Interviewer: The target is a helix-turn-helix transcriptional regulator from Serratia: MVKRIIRKAELAKMLAISKSTIDNRKNMESEHYDPTFPLPFPLGPNPNGSKGWDLEEINSWIDGRKKQRDGAVKCDQQDH

The starting design is a 78-residue minibinder: MSEEERVEEAIRKLPIARSFRNTFRTVRELGVSYEEAIRIFLEALEEYEKRGDEKAAREAFKAAMLRIRRMIQAKLAQ

The predicted pose of the binder on its target:
């Protein structure tokens, strides 16, 4: 598979969430921080420059969400 | 007061620690070592309580978050 980098605007469309939701999920100082969500990386030599995500990491994150749905059992409720 | 209760109180009271609420939820849900995550957080809390320097305290919590995130990401890769 060809490696693909995805920018924030396209990622928001792909995940059906807002750009602000993405900002909050990746921000370690936000109370909405999501430690499972992939971190972006700079696309050029300037670490403060344009950033993107590895599409493979995003797809893996989506697969993890699907596994949680498919593996959702009442294991932390009761076994009676 | 237990270590778990001290973590919960700190997350409730300190704005700088609020981002750990979702992180500890994730640790529990994934079955990552909860005891180790507690230890990492309490190390940062002790640094925060010792220092009068807000910037150094923020860096301690950021380092703790990165360590716990690595544990979470390692679990997800299995």
């Amino acid at each position: 598979m060809v490696k693909r980098i995805i920018r924030k605007a396209e990622l928001a469309k792909m995940l059906a969430i807002s750009k602000s939701t993405i900002d909050n999920r990746k921000n370690m100082e936000s109370e909405h921080y999501d430690p499972t969500f992939p971190l972006p990386f700079p696309l050029g030599p300037n670490p403060n420059g344009s950033k993107g995500w590895d599409l493979e990491e995003i797809n893996s994150w989506i697969d993890g969400r699907k596994k949680q749905r498919d593996g959702a059992v009442k294991c932390d409720q009761q076994d009676h | 007061m237990s270590e778990e209760e001290r973590v919960e109180e700190a997350i409730r009271k300190l704005p700088i620690a609020r981002s750990f609420r979702n992180t500890f939820r994730t640790v529990r849900e994934l079955g990552v070592s909860y005891e180790e995550a507690i230890r990492i957080f309490l190390e940062a809390l002790e640094e925060y309580e010792k220092r009068g320097d807000e910037k150094a305290a923020r860096e301690a919590f950021k380092a703790a978050m990165l360590r716990i995130r690595r544990m979470i990401q390692a679990k997800l890769a299995q």

Where do they meet?

Designer: Binder helices 2 and 4 face target loop residues between M28 and L39, which offer exposed backbone, acidic E29 and E31, and hydrophobic surfaces at M28, Y33, P35 and L39. All structures and outcomes here are computed predictions, with no experimental test behind them.

Interviewer: Take Q73W with L76I. On helix 4, Q73 hydrogen-bonds to the backbone of target P35 and T36, and L76 rests against T36.

Designer: The variant is predicted to bind far worse than the start. It has no reliable pose, so there are no contacts to interpret. Bulky tryptophan may fit poorly here.

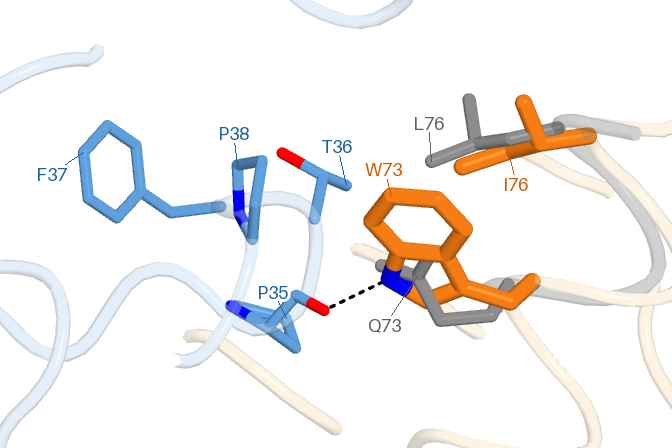
Q73W and L76I near target P35 and T36, with old side chains gray, new ones orange and target residues blue. The close-ups each come from a single predicted structure, whose polar contacts are dashed; only those that persist from model to model count as bonds in the text.

Interviewer: What about S19N with L76V? S19, on helix 2, bonds to target M28's backbone and touches E29, while L76 meets T36.

Designer: This too is predicted to weaken binding greatly, and the model cannot place the binder with confidence. Asparagine may crowd the loop, or valine may lack reach.

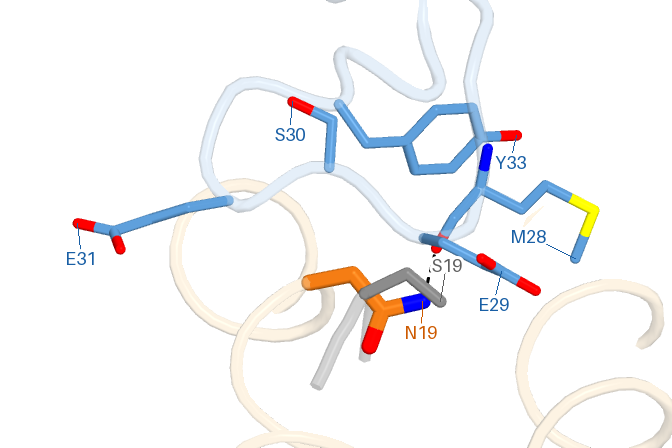
S19N beside target M28, E29 and S30.

Interviewer: And R18E with R69P? R18, on helix 2, grazes target E31. R69, on helix 4, bonds to F37's backbone and lies against L39.

Designer: Predicted binding is much worse, with no dependable pose. Proline cannot donate arginine's hydrogen bond and tends to disrupt helices, though the glutamate could contribute too.

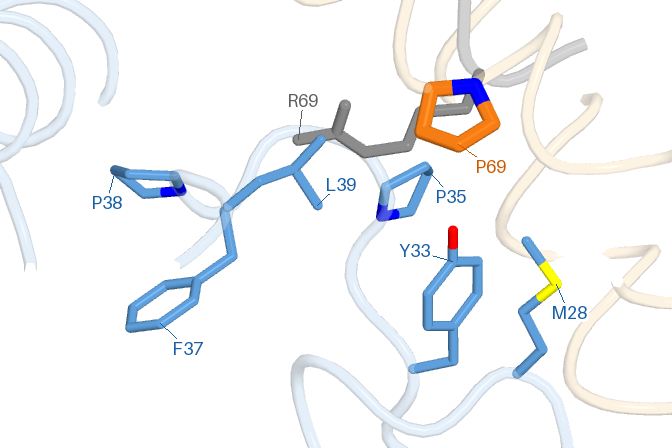
R69P near target F37 and L39.

Interviewer: Suppose R18E comes with S19D, changing the residues that meet target E31, M28 and E29.

Designer: The pair is predicted to weaken binding severely, and the placement is uncertain. Two new negative charges beside an acidic loop plausibly cause repulsion.

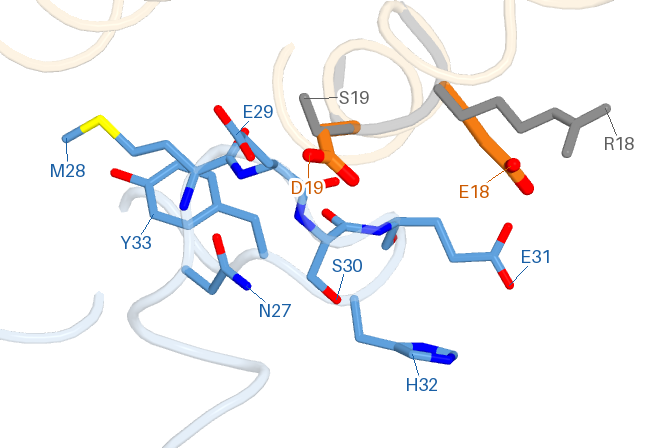
S19D and R18E near target E29 and E31, with the variant overlaid on the earlier design's pose.

Interviewer: How about S19A with T23S? S19 contacts target M28 and E29, and T23, also on helix 2, sits against P35.

Designer: This variant is predicted to bind better and becomes the working design. A19 keeps the E29 contact without the hydrogen bond, and S23 only brushes Y33 and P35. Binder Q73 loses its bond to T36, while R69 also bonds to P35's backbone. Smaller side chains may let helix 2 settle more comfortably.

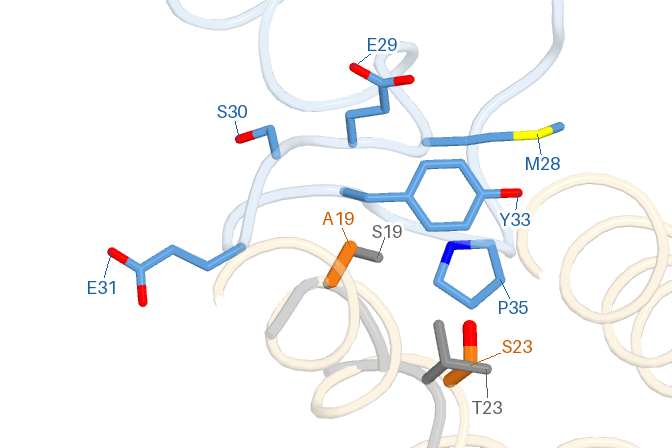
S19A and T23S near target E29, Y33 and P35.

Interviewer: From there, S23M with M65Q? S23 skims target Y33 and P35, and M65, on helix 4, lies against M28 and Y33.

Designer: It is predicted to bind far worse. Yet M23 packs against Y33 and P35, Q65 bonds to M28's backbone, and binder R18 settles against E31. R69 loses its P35 bond, but the contacts do not clearly explain so large a drop.

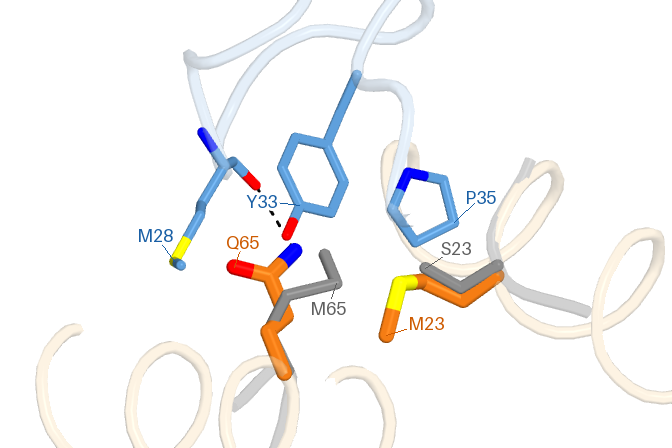
M65Q and S23M beside target M28, Y33 and P35.

Interviewer: What of N22K with M65F? N22, on helix 2, bonds to the backbone of target E31 and Y33, and M65 covers M28 and Y33.

Designer: Binding is predicted to weaken sharply, with no trustworthy pose. Lysine probably cannot reproduce the short amide's two backbone bonds, and a rigid phenylalanine may also fit badly.

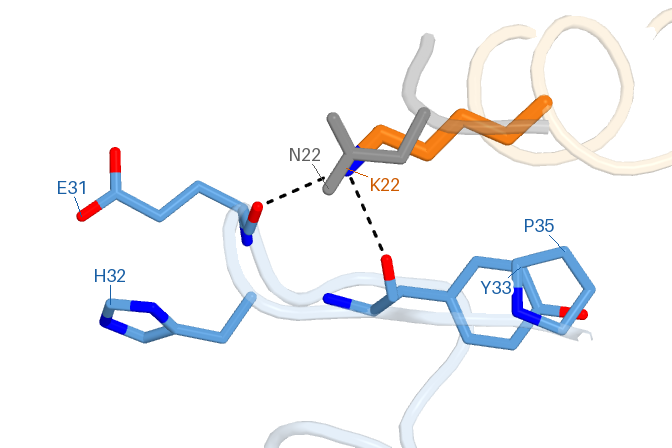
N22K near target E31, H32 and Y33.

Interviewer: Consider T26V with L66I. T26, on helix 2, touches target P35, and L66, on helix 4, touches M28.

Designer: Predicted binding is about the same, so the working design stands. V26 meets P35 and T36, and I66 still meets M28. Similar sizes probably preserve the packing.

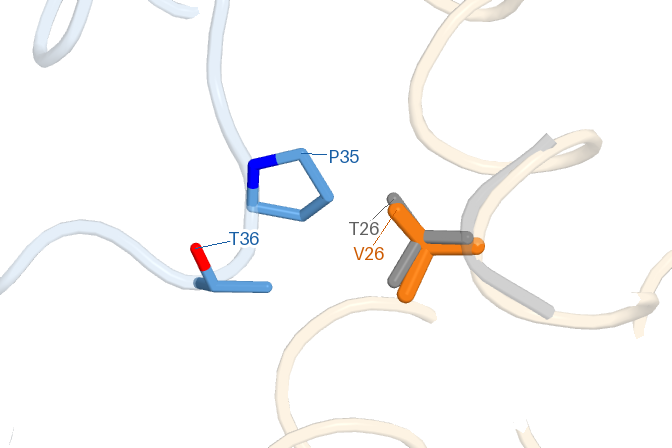
T26V beside target P35 and T36.

Interviewer: And R69Q with I72V? R69 bonds to the backbone of target P35 and F37 and touches L39, while I72, on helix 4, rests on P35.

Designer: That is predicted to bind much worse. Q69 bonds to Y33 instead, V72 shifts to T36, and binder A19 leaves E29. Binder Q73 gains backbone bonds to T36 and F37, but these apparently cannot make up for the rearrangement.

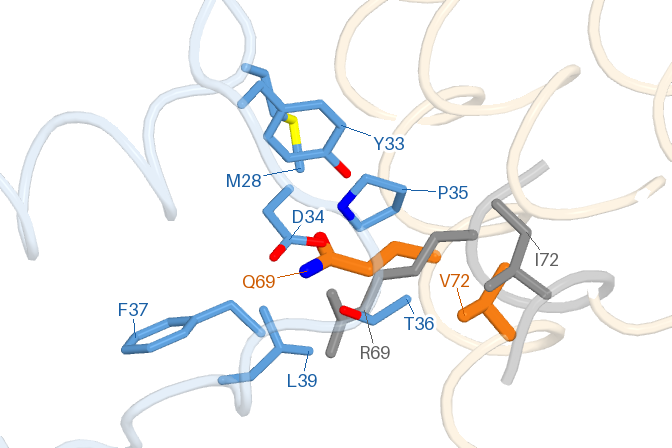
R69Q and I72V near target Y33, P35, T36 and F37.

Interviewer: What happens with I72H and Q73I? I72 packs against target P35, and Q73 bonds to its backbone.

Designer: They are predicted to weaken binding greatly, leaving the pose unresolved. A polar ring replaces a hydrophobic contact, and a branched hydrocarbon replaces a hydrogen-bond donor. Either could be responsible.

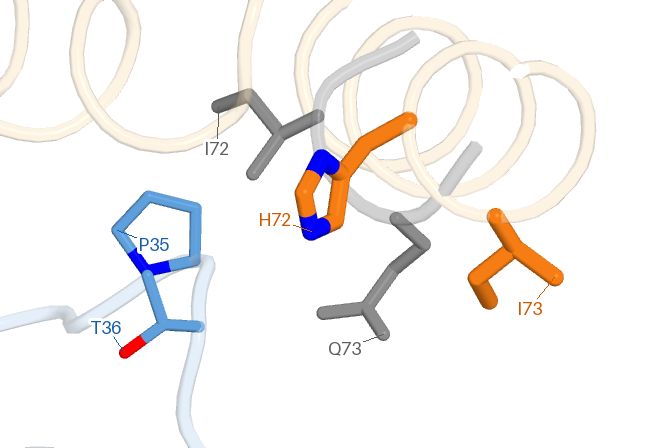
Q73I and I72H near target P35 and T36, with the variant overlaid on the earlier design's pose.

Interviewer: How about A19G with M65Q? A19 touches target E29, and M65 meets M28 and Y33.

Designer: Together they are predicted to strengthen binding, and this becomes the working design. G19 makes a backbone-to-backbone hydrogen bond with E29, probably because glycine allows a close approach. Q65 bonds to M28's backbone while packing against M28 and Y33. Binder I16 and R18 now lie against E29 and E31, though R69 loses its P35 bond. Since Q65 is tolerated here, M23 looks the likelier problem in their earlier pairing.

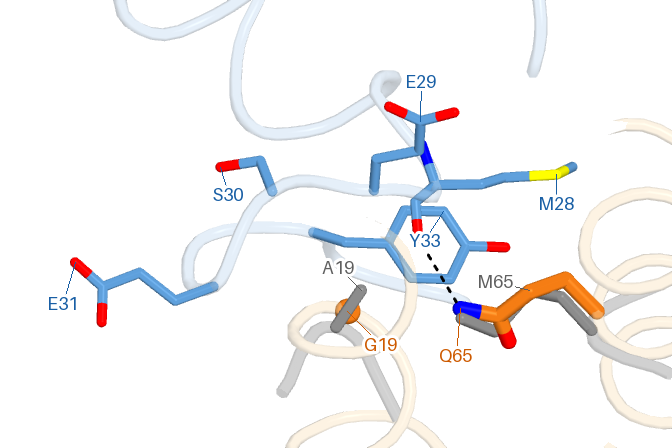
A19G and M65Q near target M28, E29 and Y33.

Interviewer: Then G19V with E29S? G19 bonds to target E29, while the binder's own E29, on helix 2, has no lasting target contact.

Designer: The variant is predicted to bind worse. V19 touches target E29, S30 and E31, and binder R18 gains a salt bridge to E31, but G19's bond and I16's contact disappear. S29 makes no stable contact. Valine probably holds the loop away.

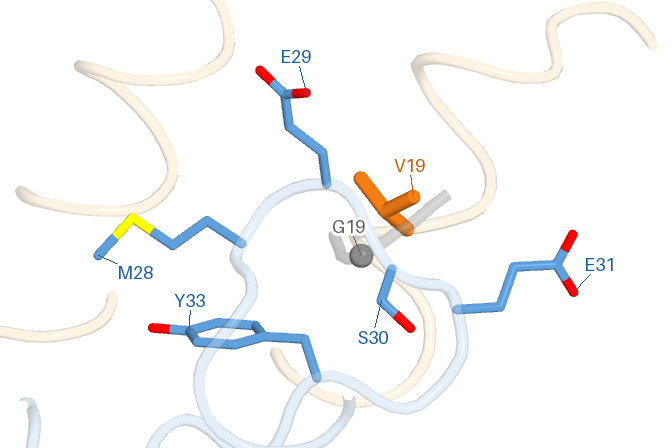
G19V beside target E29, S30 and E31.

Interviewer: What about P15F with R58L? P15, on helix 2, grazes target E29, and R58, on helix 4, forms a salt bridge with it.

Designer: These are predicted to weaken binding. F15 still only grazes E29, L58 touches it without pairing its charge, and binder I16 loses contact. The missing salt bridge is a likely cause.

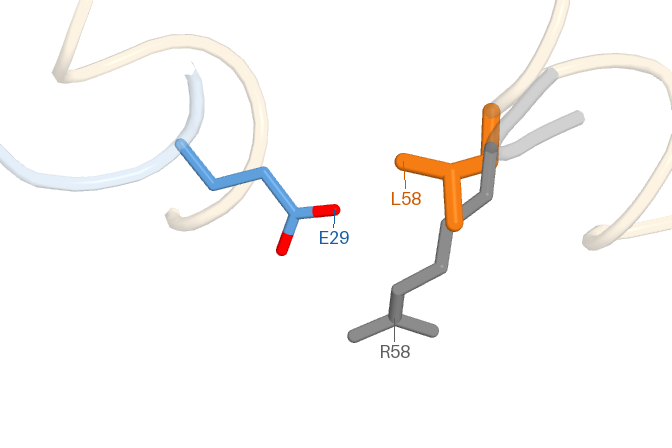
R58L beside target E29.

Interviewer: And I16R with E29Y? I16, on helix 2, lies against target E29, and binder E29 has no steady partner.

Designer: Predicted binding is essentially unchanged, and neither is kept. R16 adds a salt bridge to target E29, Y29 reaches target Q68, and binder R69 regains its P35 bond. Extra contacts need not bring a gain, perhaps because R58 already pairs that charge.

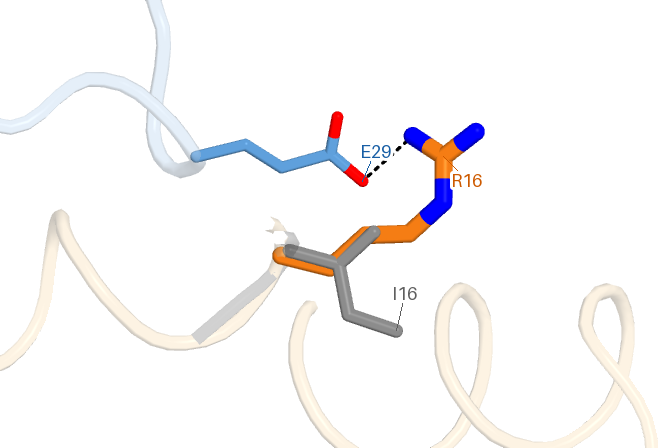
I16R beside target E29.

Interviewer: Take S23L with Q73V. S23 lightly touches target Y33 and P35, and Q73 bonds to P35's backbone.

Designer: It is predicted to bind far worse. L23 packs against Y33 and P35, V73 has no stable contact, and binder Q65's bond and L66's packing with M28 are lost. As with methionine, bulk at 23 may displace the loop.

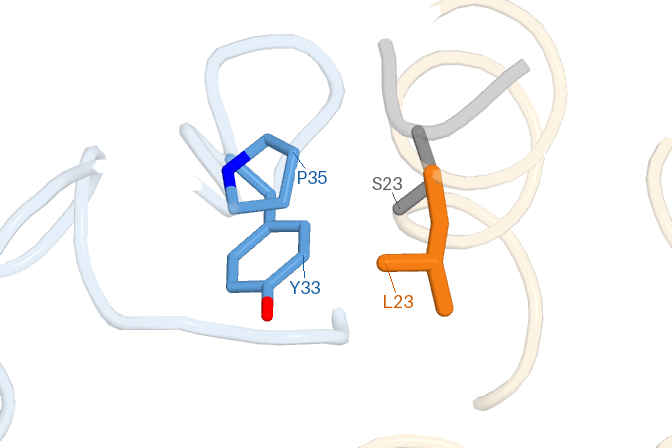
S23L beside target Y33 and P35.

Interviewer: What of R58M with R69F? R58 pairs with target E29, and R69 contacts F37's backbone and L39.

Designer: Binding is predicted to weaken substantially. M58 hardly reaches E29, and F69 lies against P35 and L39 without a hydrogen bond. Hydrophobic packing seems a poor replacement for these polar interactions.

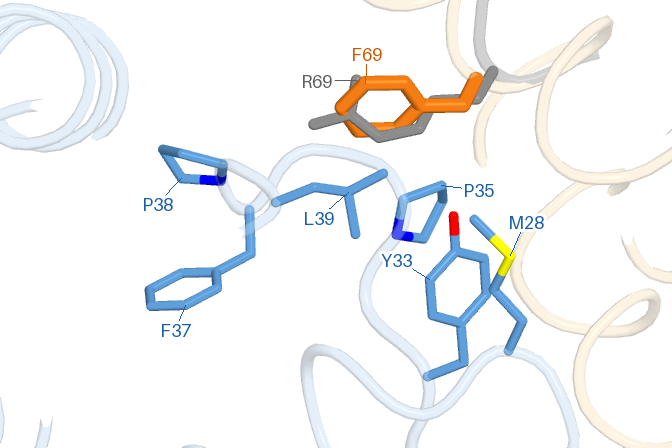
R69F near target P35, F37 and L39.

Interviewer: How about R18S with Q73N? R18 rests against target E31, and Q73 bonds to P35's backbone.

Designer: The variant is predicted to bind about as well, so the working design stays. S18 still touches E31. N73 loses steady contact, while binder R69 picks up a P35 bond. Q73's bond therefore appears dispensable, at least here.

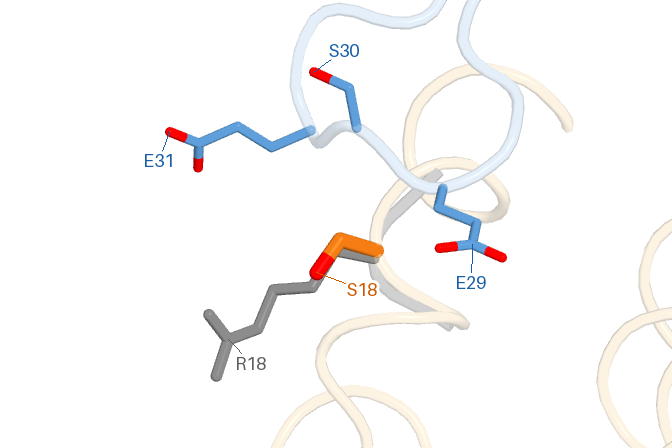
R18S near target E29, S30 and E31.

Interviewer: And L66N with R69M? L66 meets target M28, and R69 bonds to F37's backbone beside L39.

Designer: That is predicted to bind much worse. N66 still touches M28, and M69 packs against P35 and L39 but cannot bond to F37. That loss may matter, as may the added polarity beside M28.

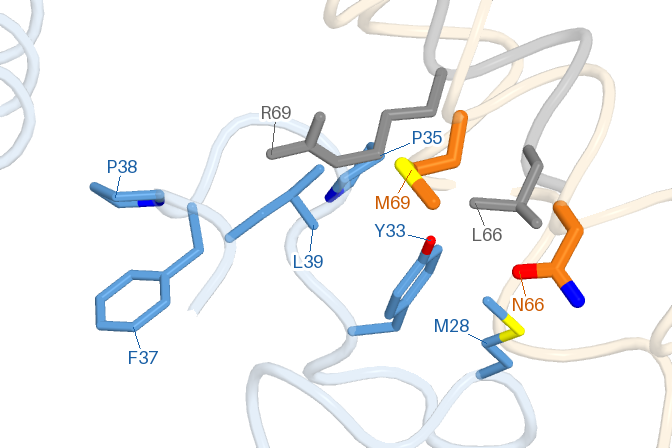
R69M and L66N near target M28, P35 and L39.

Interviewer: Which design comes out best overall?

Designer: The one carrying S19G, T23S and M65Q. It has a confidently modelled interface and is predicted to bind far better than the start: MSEEERVEEAIRKLPIARGFRNSFRTVRELGVSYEEAIRIFLEALEEYEKRGDEKAAREAFKAAQLRIRRMIQAKLAQ

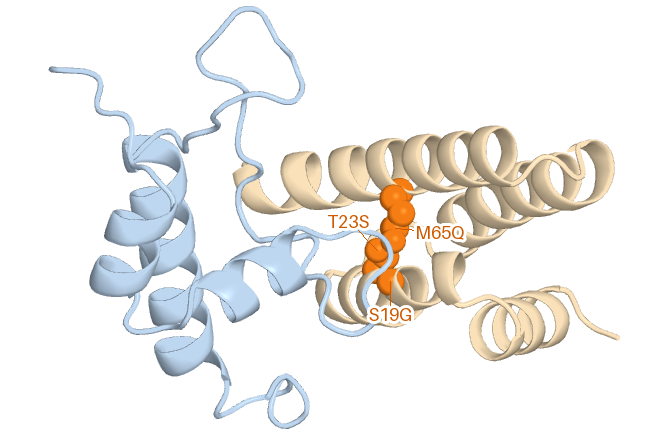
The final complex, with the target pale blue, the binder pale orange and side chains that differ from the start as orange spheres.

Interviewer: So what does this target want from a binder?

Designer: The predictions favor a close fit to its loop backbone. On helix 2, that means glycine at 19, a small residue at 23, and N22 bonding to target E31 and Y33. On helix 4, they favor R58 paired with target E29, Q65 bonding to M28, and R69 reaching F37. Every variant replacing R69 is predicted to bind far worse, although substitutions always come in pairs, so individual roles remain inferences.

Binder L66, I72 and L76 supply hydrophobic packing against target M28, P35 and T36, while positions 16, 18 and 26 allow some variety. The predictions argue against bulk at 19 or 23, acidic residues facing target E29 and E31, hydrophobic residues at 73, and trading the arginines at 58 and 69 for packing alone.